Mutations in a helical minibinder directed at a PqqD family protein

A tryptophan set in a phenylalanine-rich helix is the most distinctive residue of the site studied here, on a PqqD family protein from a Calditrichota bacterium. The binder was a 93-residue minibinder that met this site with two helices.

Target sequence: MPDQSRRNFFRAFIGQTLAWFGEAQGQRHLPLSALRLLPEEIVRRIEPVFFDDGEWQIEAGRLLAYDKAADDYREFHRFSGEEQALVDYFQQGLTLEAIAAEIASQFTLPADTAFRQVTELFFELAELRVCHPAEMEAIETYFDEQGI

Starting binder: MSEEKRKKIEAKIERLEGNIEKALSTMKSLVLEMQELAEQEDELEAAGSQDEEKWQKVDDAMEEKYEKYLTVEDLWYLFRVVVKYLKKKLAEN

This is the structural model for those sequences.
Amino acid sequence: MPDQSRRNFFRAFIGQTLAWFGEAQGQRHLPLSALRLLPEEIVRRIEPVFFDDGEWQIEAGRLLAYDKAADDYREFHRFSGEEQALVDYFQQGLTLEAIAAEIASQFTLPADTAFRQVTELFFELAELRVCHPAEMEAIETYFDEQGI
Amino acid sequence: MSEEKRKKIEAKIERLEGNIEKALSTMKSLVLEMQELAEQEDELEAAGSQDEEKWQKVDDAMEEKYEKYLTVEDLWYLFRVVVKYLKKKLAEN
Repeated sequence: MPDQSRRNFFRAFIGQTLAWFGEAQGQRHLPLSALRLLPEEIVRRIEPVFFDDGEWQIEAGRLLAYDKAADDYREFHRFSGEEQALVDYFQQGLTLEAIAAEIASQFTLPADTAFRQVTELFFELAELRVCHPAEMEAIETYFDEQGI
Repeated sequence: MSEEKRKKIEAKIERLEGNIEKALSTMKSLVLEMQELAEQEDELEAAGSQDEEKWQKVDDAMEEKYEKYLTVEDLWYLFRVVVKYLKKKLAEN
């Protein structure tokens, strides 16, 4: 018999999800982790763009989250110099591969190290709904092929 | 932007809007399937089943449906946000 805590989790999830379908459609605040399932070939071609919904702001090397209760932005994360350089390339029509090439040159990093840094930051920011891919076609095709 | 480019963006939006509808239907089916699996667990418990293989089979299916649900919900959300992004591009011209 599975652990009771695990069974309780799934029962709560089922109930909450069915209630969500009956009441609201737009705002479910779960991490966007599906992008991490993509094969490297597809990830390389992702062009990252920022969400335009007012939940996040980037200013002077800081990632600021909107605090609804205060009606103001609060620091959520302070980017390192390398992270800021990466983020500065977002929304400029560059793929993650192209951004990684620029970062590798700028910081004298091995190509695979730069690519891992760019993709991990992209995934972390996407999970927070700070950024998303500009295009979905290759992603759609991949998941369709997986039966999803 | 050119009329050709505008038409391509409009076609992408139409495709993604179809994907949004499909994703919602899949999400609902998956959570209902998970509910059926929870009912099977209730039946095994009520019967006092000590069959670890039966319990593991239901548990594995539950995990599989849960993981698939999370993936489809992420895609549903991404489809919606990219539609919004593309519509904004059309409006800027």

All structures and effects reported here came from computational prediction of the interface, and none was measured. Each trial mutated the binder and was compared with the parent sequence, meaning the best design up to that point.

Trial 1. Leu78, in the second helix, was changed to Met. The leucine had packed against target Leu35 and Met136. The variant was strongly disfavored by the calculation. Met78 kept Met136 but exchanged Leu35 for target Leu32, His132 and Pro133, while binder Leu16 lost its contact with Met136. A compact, branched side chain probably suited this hydrophobic patch better than a longer, flexible one.

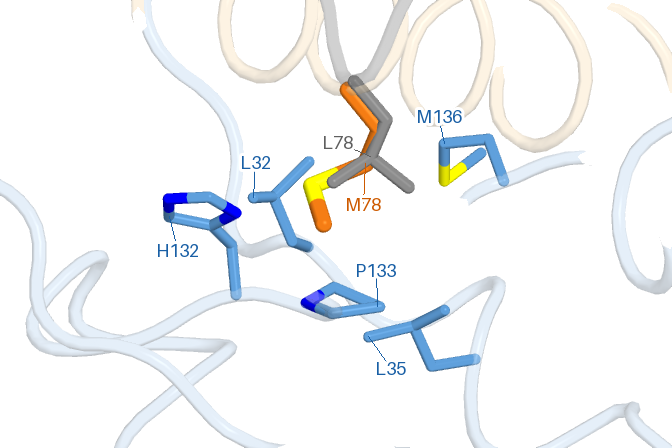
Leu78 to Met near target Leu32, Leu35, His132, Pro133 and Met136, with the old side chain in gray, the new one in orange and target residues in blue. Only one of the repeated predictions is pictured each time, with dashes for its possible hydrogen bonds; a bond that most other predictions lack is treated as absent in the text.

Trial 2. Asp59 to Asn was combined with Lys88 to Glu, both in the second helix. Asp59 had touched target Pro2 and formed a salt bridge with Arg6, and Lys88 had paired with target Asp52. This variant underperformed in silico by a wide margin. Asn59 retained only Pro2, and Glu88 found no stable partner. Lost charge complementarity was the likely cause, although the two mutations could not be separated.

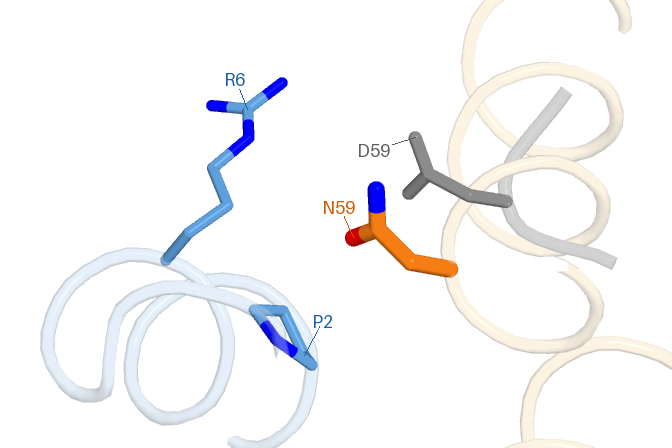
Asp59 to Asn, shown with target Pro2 and Arg6.

Trial 3. The mutations were Leu24 to His in the first helix and Asp74 to Ala in the second. Leu24 had only grazed target Phe21, whereas Asp74 had packed on target Leu32 and Ala34 and hydrogen-bonded to the backbone of Ser33 and Ala34. The calculation strongly disfavored the pair. His24 packed on Phe21, and Ala74 kept only its packing on Ala34. Removing a backbone anchor may have been costly, but the more polar residue at 24 could also have contributed.

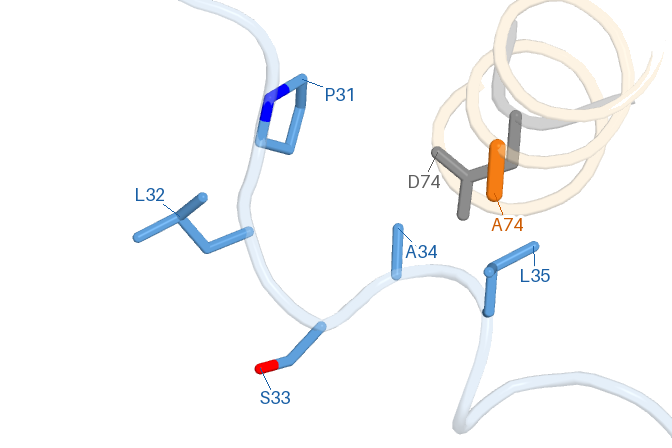
Asp74 to Ala beside target residues Pro31 to Leu35.

Trial 4. Val81, which rested on target Phe51 and His132 from the second helix, was changed to Ala. The variant outperformed the parent sequence in silico and replaced it. Ala81 kept both partners. Binder Tyr77 left Phe51 and gained a hydrogen bond to the backbone of target Arg28, Lys84 gained one to the backbone of target Asp52, and Val82 reached target Ala134. The smaller side chain probably let the helix settle more closely against the target.

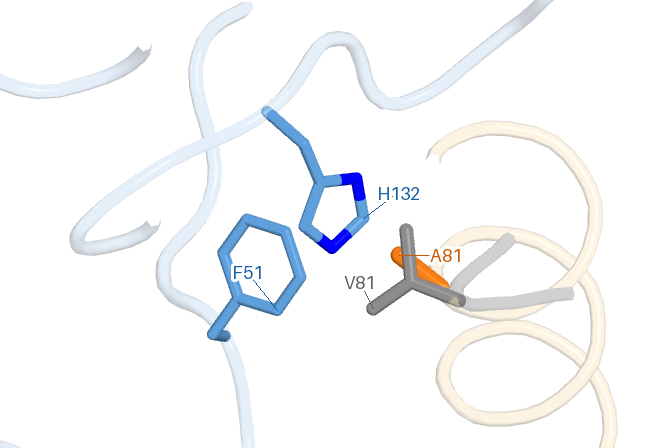
Val81 to Ala, shown with target Phe51 and His132.

Trial 5. Asp42 to Tyr in the first helix accompanied Glu73 to Met in the second. Asp42 had formed salt bridges with target Arg7 and Arg11, and Glu73 with target Arg28. The result was a large loss in silico. Tyr42 and Met73 merely packed on Arg11 and Arg28, respectively. Binder Glu41 and Glu45 also lost their bridges to Arg7, although other pairings formed. Neutral side chains appeared to be poor substitutes for acids opposite these arginines.

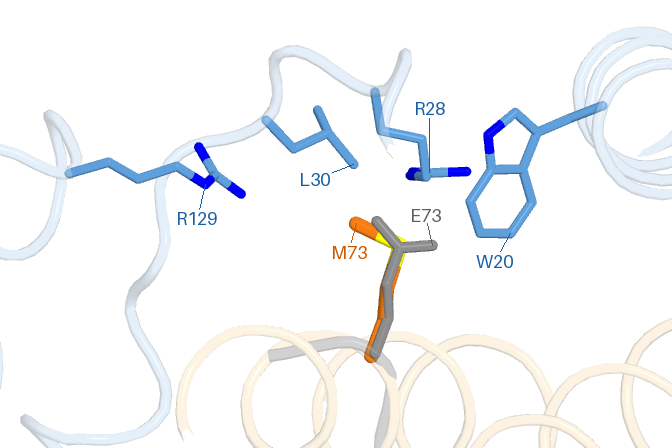
Glu73 to Met among target Trp20, Arg28, Leu30 and Arg129.

Trial 6. Lys12 to His was tested with Trp76 to Met. Lys12, in the first helix, had formed a salt bridge with target Glu135, and Trp76, in the second, had packed on target Trp20. The combination was heavily disfavored, and no reliable binding pose was predicted. New contacts therefore could not be read. Loss of the charge pair, the aromatic packing or both may have been responsible.

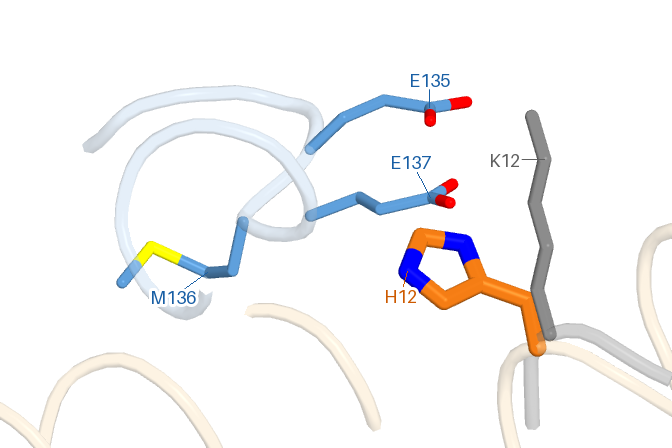
Lys12 to His near target Glu135, Met136 and Glu137.

Trial 7. Leu16, in the first helix, was changed to Gly. In the parent sequence it had only brushed target Met136 and Glu140. The calculation was essentially indifferent, and Leu16 was retained. Gly16 made no persistent contact, suggesting that this side chain added little to the modelled interface.

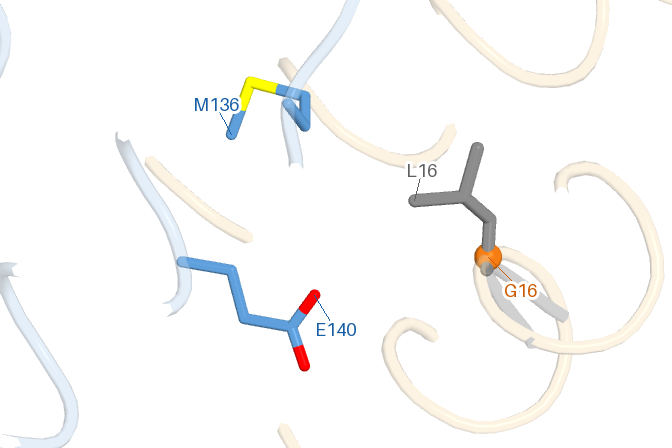
Leu16 to Gly, shown with target Met136 and Glu140.

Trial 8. Arg15, a first-helix residue salt-bridged to target Glu140, was changed to Asn. This single mutation underperformed severely in silico. Asn15 had no stable partner, and distant contacts also disappeared, including the hydrogen bond from binder Lys68 to the backbone of target Gly147. A long, positive side chain seemed necessary to reach Glu140 and may have helped to position the whole binder.

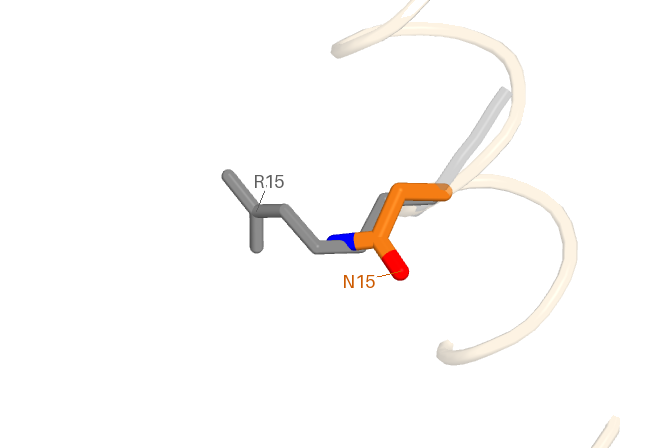
Arg15 to Asn, with the old binder laid onto the new pose and no target residue close enough to be drawn.

Trial 9. Lys28 to Glu in the first helix was paired with Tyr77 to Leu in the second. Lys28 had packed on target Phe21, and Tyr77 had packed on target Arg129 and hydrogen-bonded to the backbone of Arg28. The variant performed about as well as the parent sequence, which was kept. Glu28 still lay against Phe21, so that contact apparently did not depend on the sign of the charge. Leu77 packed on target Leu32, Phe51 and Arg129, perhaps offsetting the lost hydrogen bond.

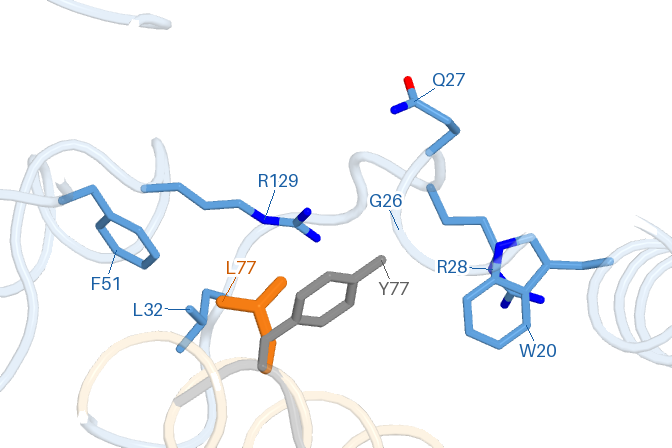
Tyr77 to Leu among target Trp20, Gly26, Gln27, Arg28, Leu32, Phe51 and Arg129.

Trial 10. Leu24 to Asn was combined with Val82 to Met. Leu24 now packed on target Phe21, and Val82, in the second helix, on target Ala134 and Met136. The pair was disfavored by the calculation, plainly but not severely. Asn24 only skimmed target Phe21 and Gln25. Met82 kept the valine's partners, but binder Asp74 lost its hydrogen bond to target Ser33 and Tyr85 lost target Val49. Either weaker packing at 24 or extra bulk at 82 could have accounted for the decline.

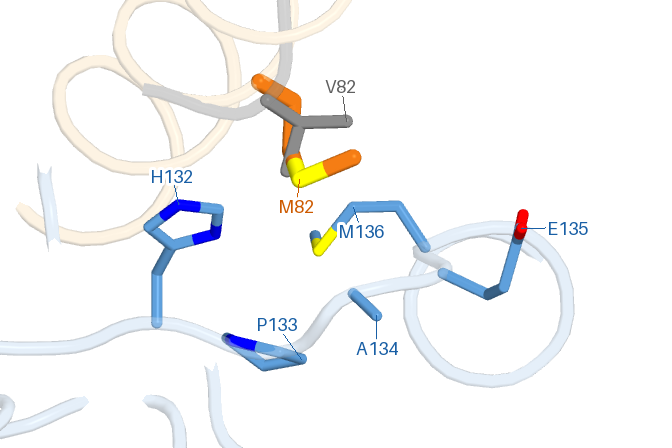
Val82 to Met beside target residues His132 to Met136.

Trial 11. The mutations were Val31 to Asp in the first helix and Phe79 to Trp in the second. Val31 had sat among target Ile14, Thr17, Leu18 and Phe21, and Phe79 had packed on target Met136 and Glu140. The variant was neither favored nor disfavored appreciably, and the parent sequence stood. Asp31 touched Thr17 and hydrogen-bonded to the backbone of target Gly15, while Trp79 kept the phenylalanine's partners. These contacts did not readily explain why an acid was tolerated on so hydrophobic a surface.

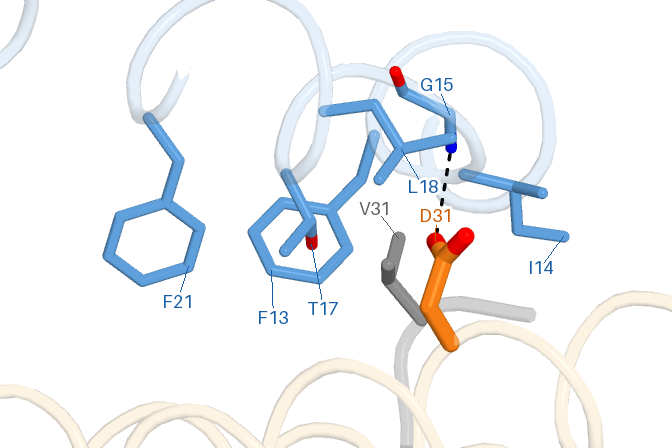
Val31 to Asp among target Phe13, Ile14, Gly15, Thr17, Leu18 and Phe21.

Trial 12. Asn19 to Ser was tested with Leu78 to Phe. Asn19, in the first helix, had hydrogen-bonded to target Glu140, and Leu78 had packed on target Leu35 and Met136. The variant fell far below the parent sequence in silico and yielded no dependable pose. Together with trial 1, this suggested a close fit around Leu78, though serine may also have been too short to reach Glu140.

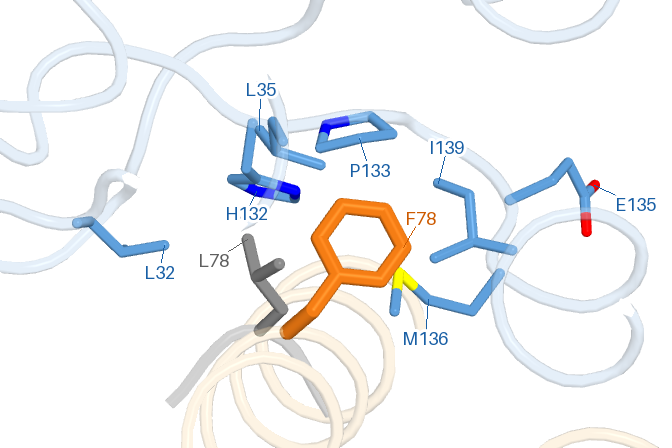
Leu78 to Phe, with the variant laid onto the earlier design's pose, among target Leu32, Leu35, His132, Pro133, Glu135, Met136 and Ile139.

Trial 13. Lys12 to Leu and Leu24 to Gln altered the first-helix residues that had paired with target Glu135 and packed on target Phe21, respectively. The calculation strongly disfavored the variant and could not place it with confidence. Both replacements of Lys12 and all three polar replacements of Leu24 had now accompanied losses. This was consistent with preferences for a positive charge at 12 and a hydrophobic residue at 24, but neither position had been mutated alone.

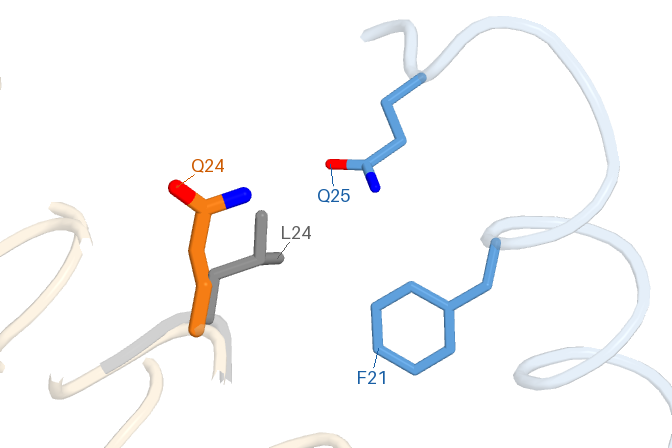
Leu24 to Gln, with the variant laid onto the earlier design's pose, near target Phe21 and Gln25.

Trial 14. Glu45 to Asp, in the first helix, was combined with Val82 to Met. Glu45 had formed a salt bridge with target Arg7, and Val82 had packed on target Ala134 and Met136. The pair greatly underperformed in silico, and its pose was uncertain. Aspartate preserved the charge but may have lacked the reach. Met82 was also suspect, having appeared in the milder loss of trial 10.

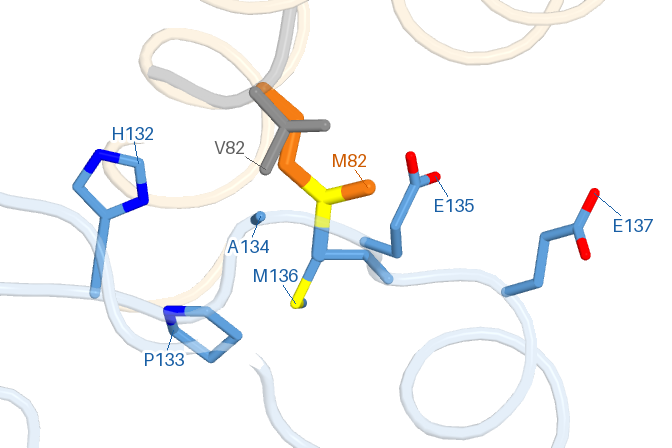
Val82 to Met beside target residues His132 to Glu137.

Trial 15. Thr71 to Ile and Leu86 to Lys were introduced in the second helix. Thr71 had packed on target Phe143 and Ile148, while Leu86 had made no lasting contact. The calculation favored this variant, which became the parent sequence. Ile71 added target Leu32 and Leu37 to the threonine's partners, and Lys86 formed a salt bridge with target Glu135. Binder Leu70 gained target Pro31 and Leu32, although Asp74 lost its contacts with Leu32 and Ser33. Fuller hydrophobic packing and the new charge pair were both plausible causes, and their shares were not resolved.

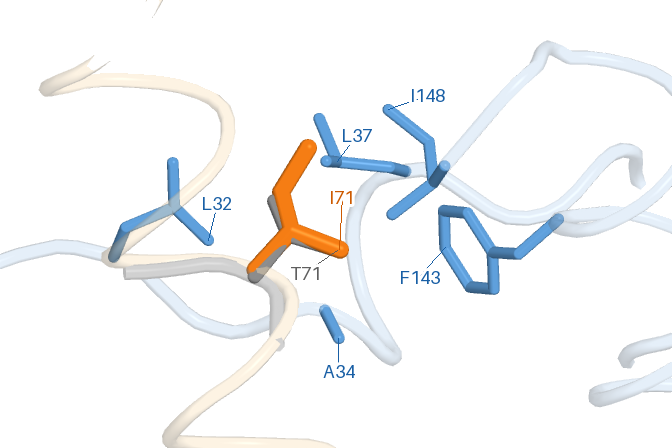
Thr71 to Ile among target Leu32, Ala34, Leu37, Phe143 and Ile148.

The best design overall carried Val81 to Ala, Thr71 to Ile and Leu86 to Lys. It far outperformed the starting binder in silico, and its interface was predicted with confidence.

Final binder: MSEEKRKKIEAKIERLEGNIEKALSTMKSLVLEMQELAEQEDELEAAGSQDEEKWQKVDDAMEEKYEKYLIVEDLWYLFRAVVKYKKKKLAEN

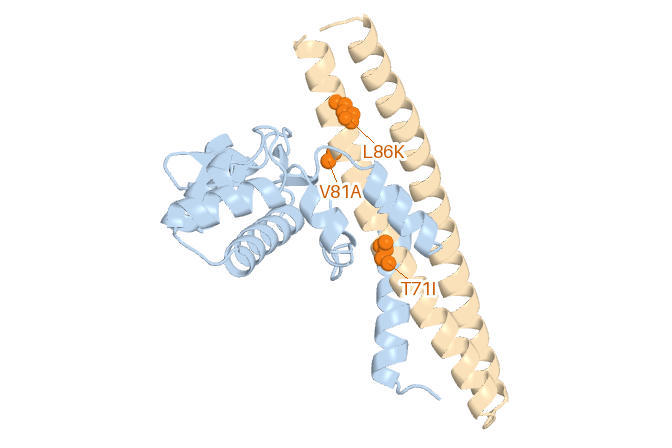
The final complex, with the target in pale blue, the binder in pale orange and side chains that differ from the start as orange spheres.

The predictions favored a hydrophobic second helix with closely matched side chains, flanked by complementary charges. Single mutations gave the clearest guidance for the binder: leucine at 78 against target Leu35 and Met136, a small residue at 81 against Phe51 and His132, and arginine at 15 opposite Glu140. Paired mutations supported, less directly, isoleucine at 71 beside target Leu37 and Phe143, leucine at 24 on Phe21, tryptophan at 76 on Trp20 and valine at 82 on Met136.

Among polar contacts, the calculations favored keeping binder acids at 42, 45, 59 and 73 opposite target Arg7, Arg11, Arg6 and Arg28, and Asp74 against the backbone of target Ala34. They also favored lysines at 12 and 86 facing target Glu135, Lys88 facing Asp52, and Asn19 facing Glu140. Binder positions 16, 28, 31, 77 and 79 tolerated the substitutions tried. The changes to avoid, on this computed evidence, were neutralizing, reversing or shortening the charged partners, placing polar residues at 24, and putting longer or bulkier side chains at 78 and 82.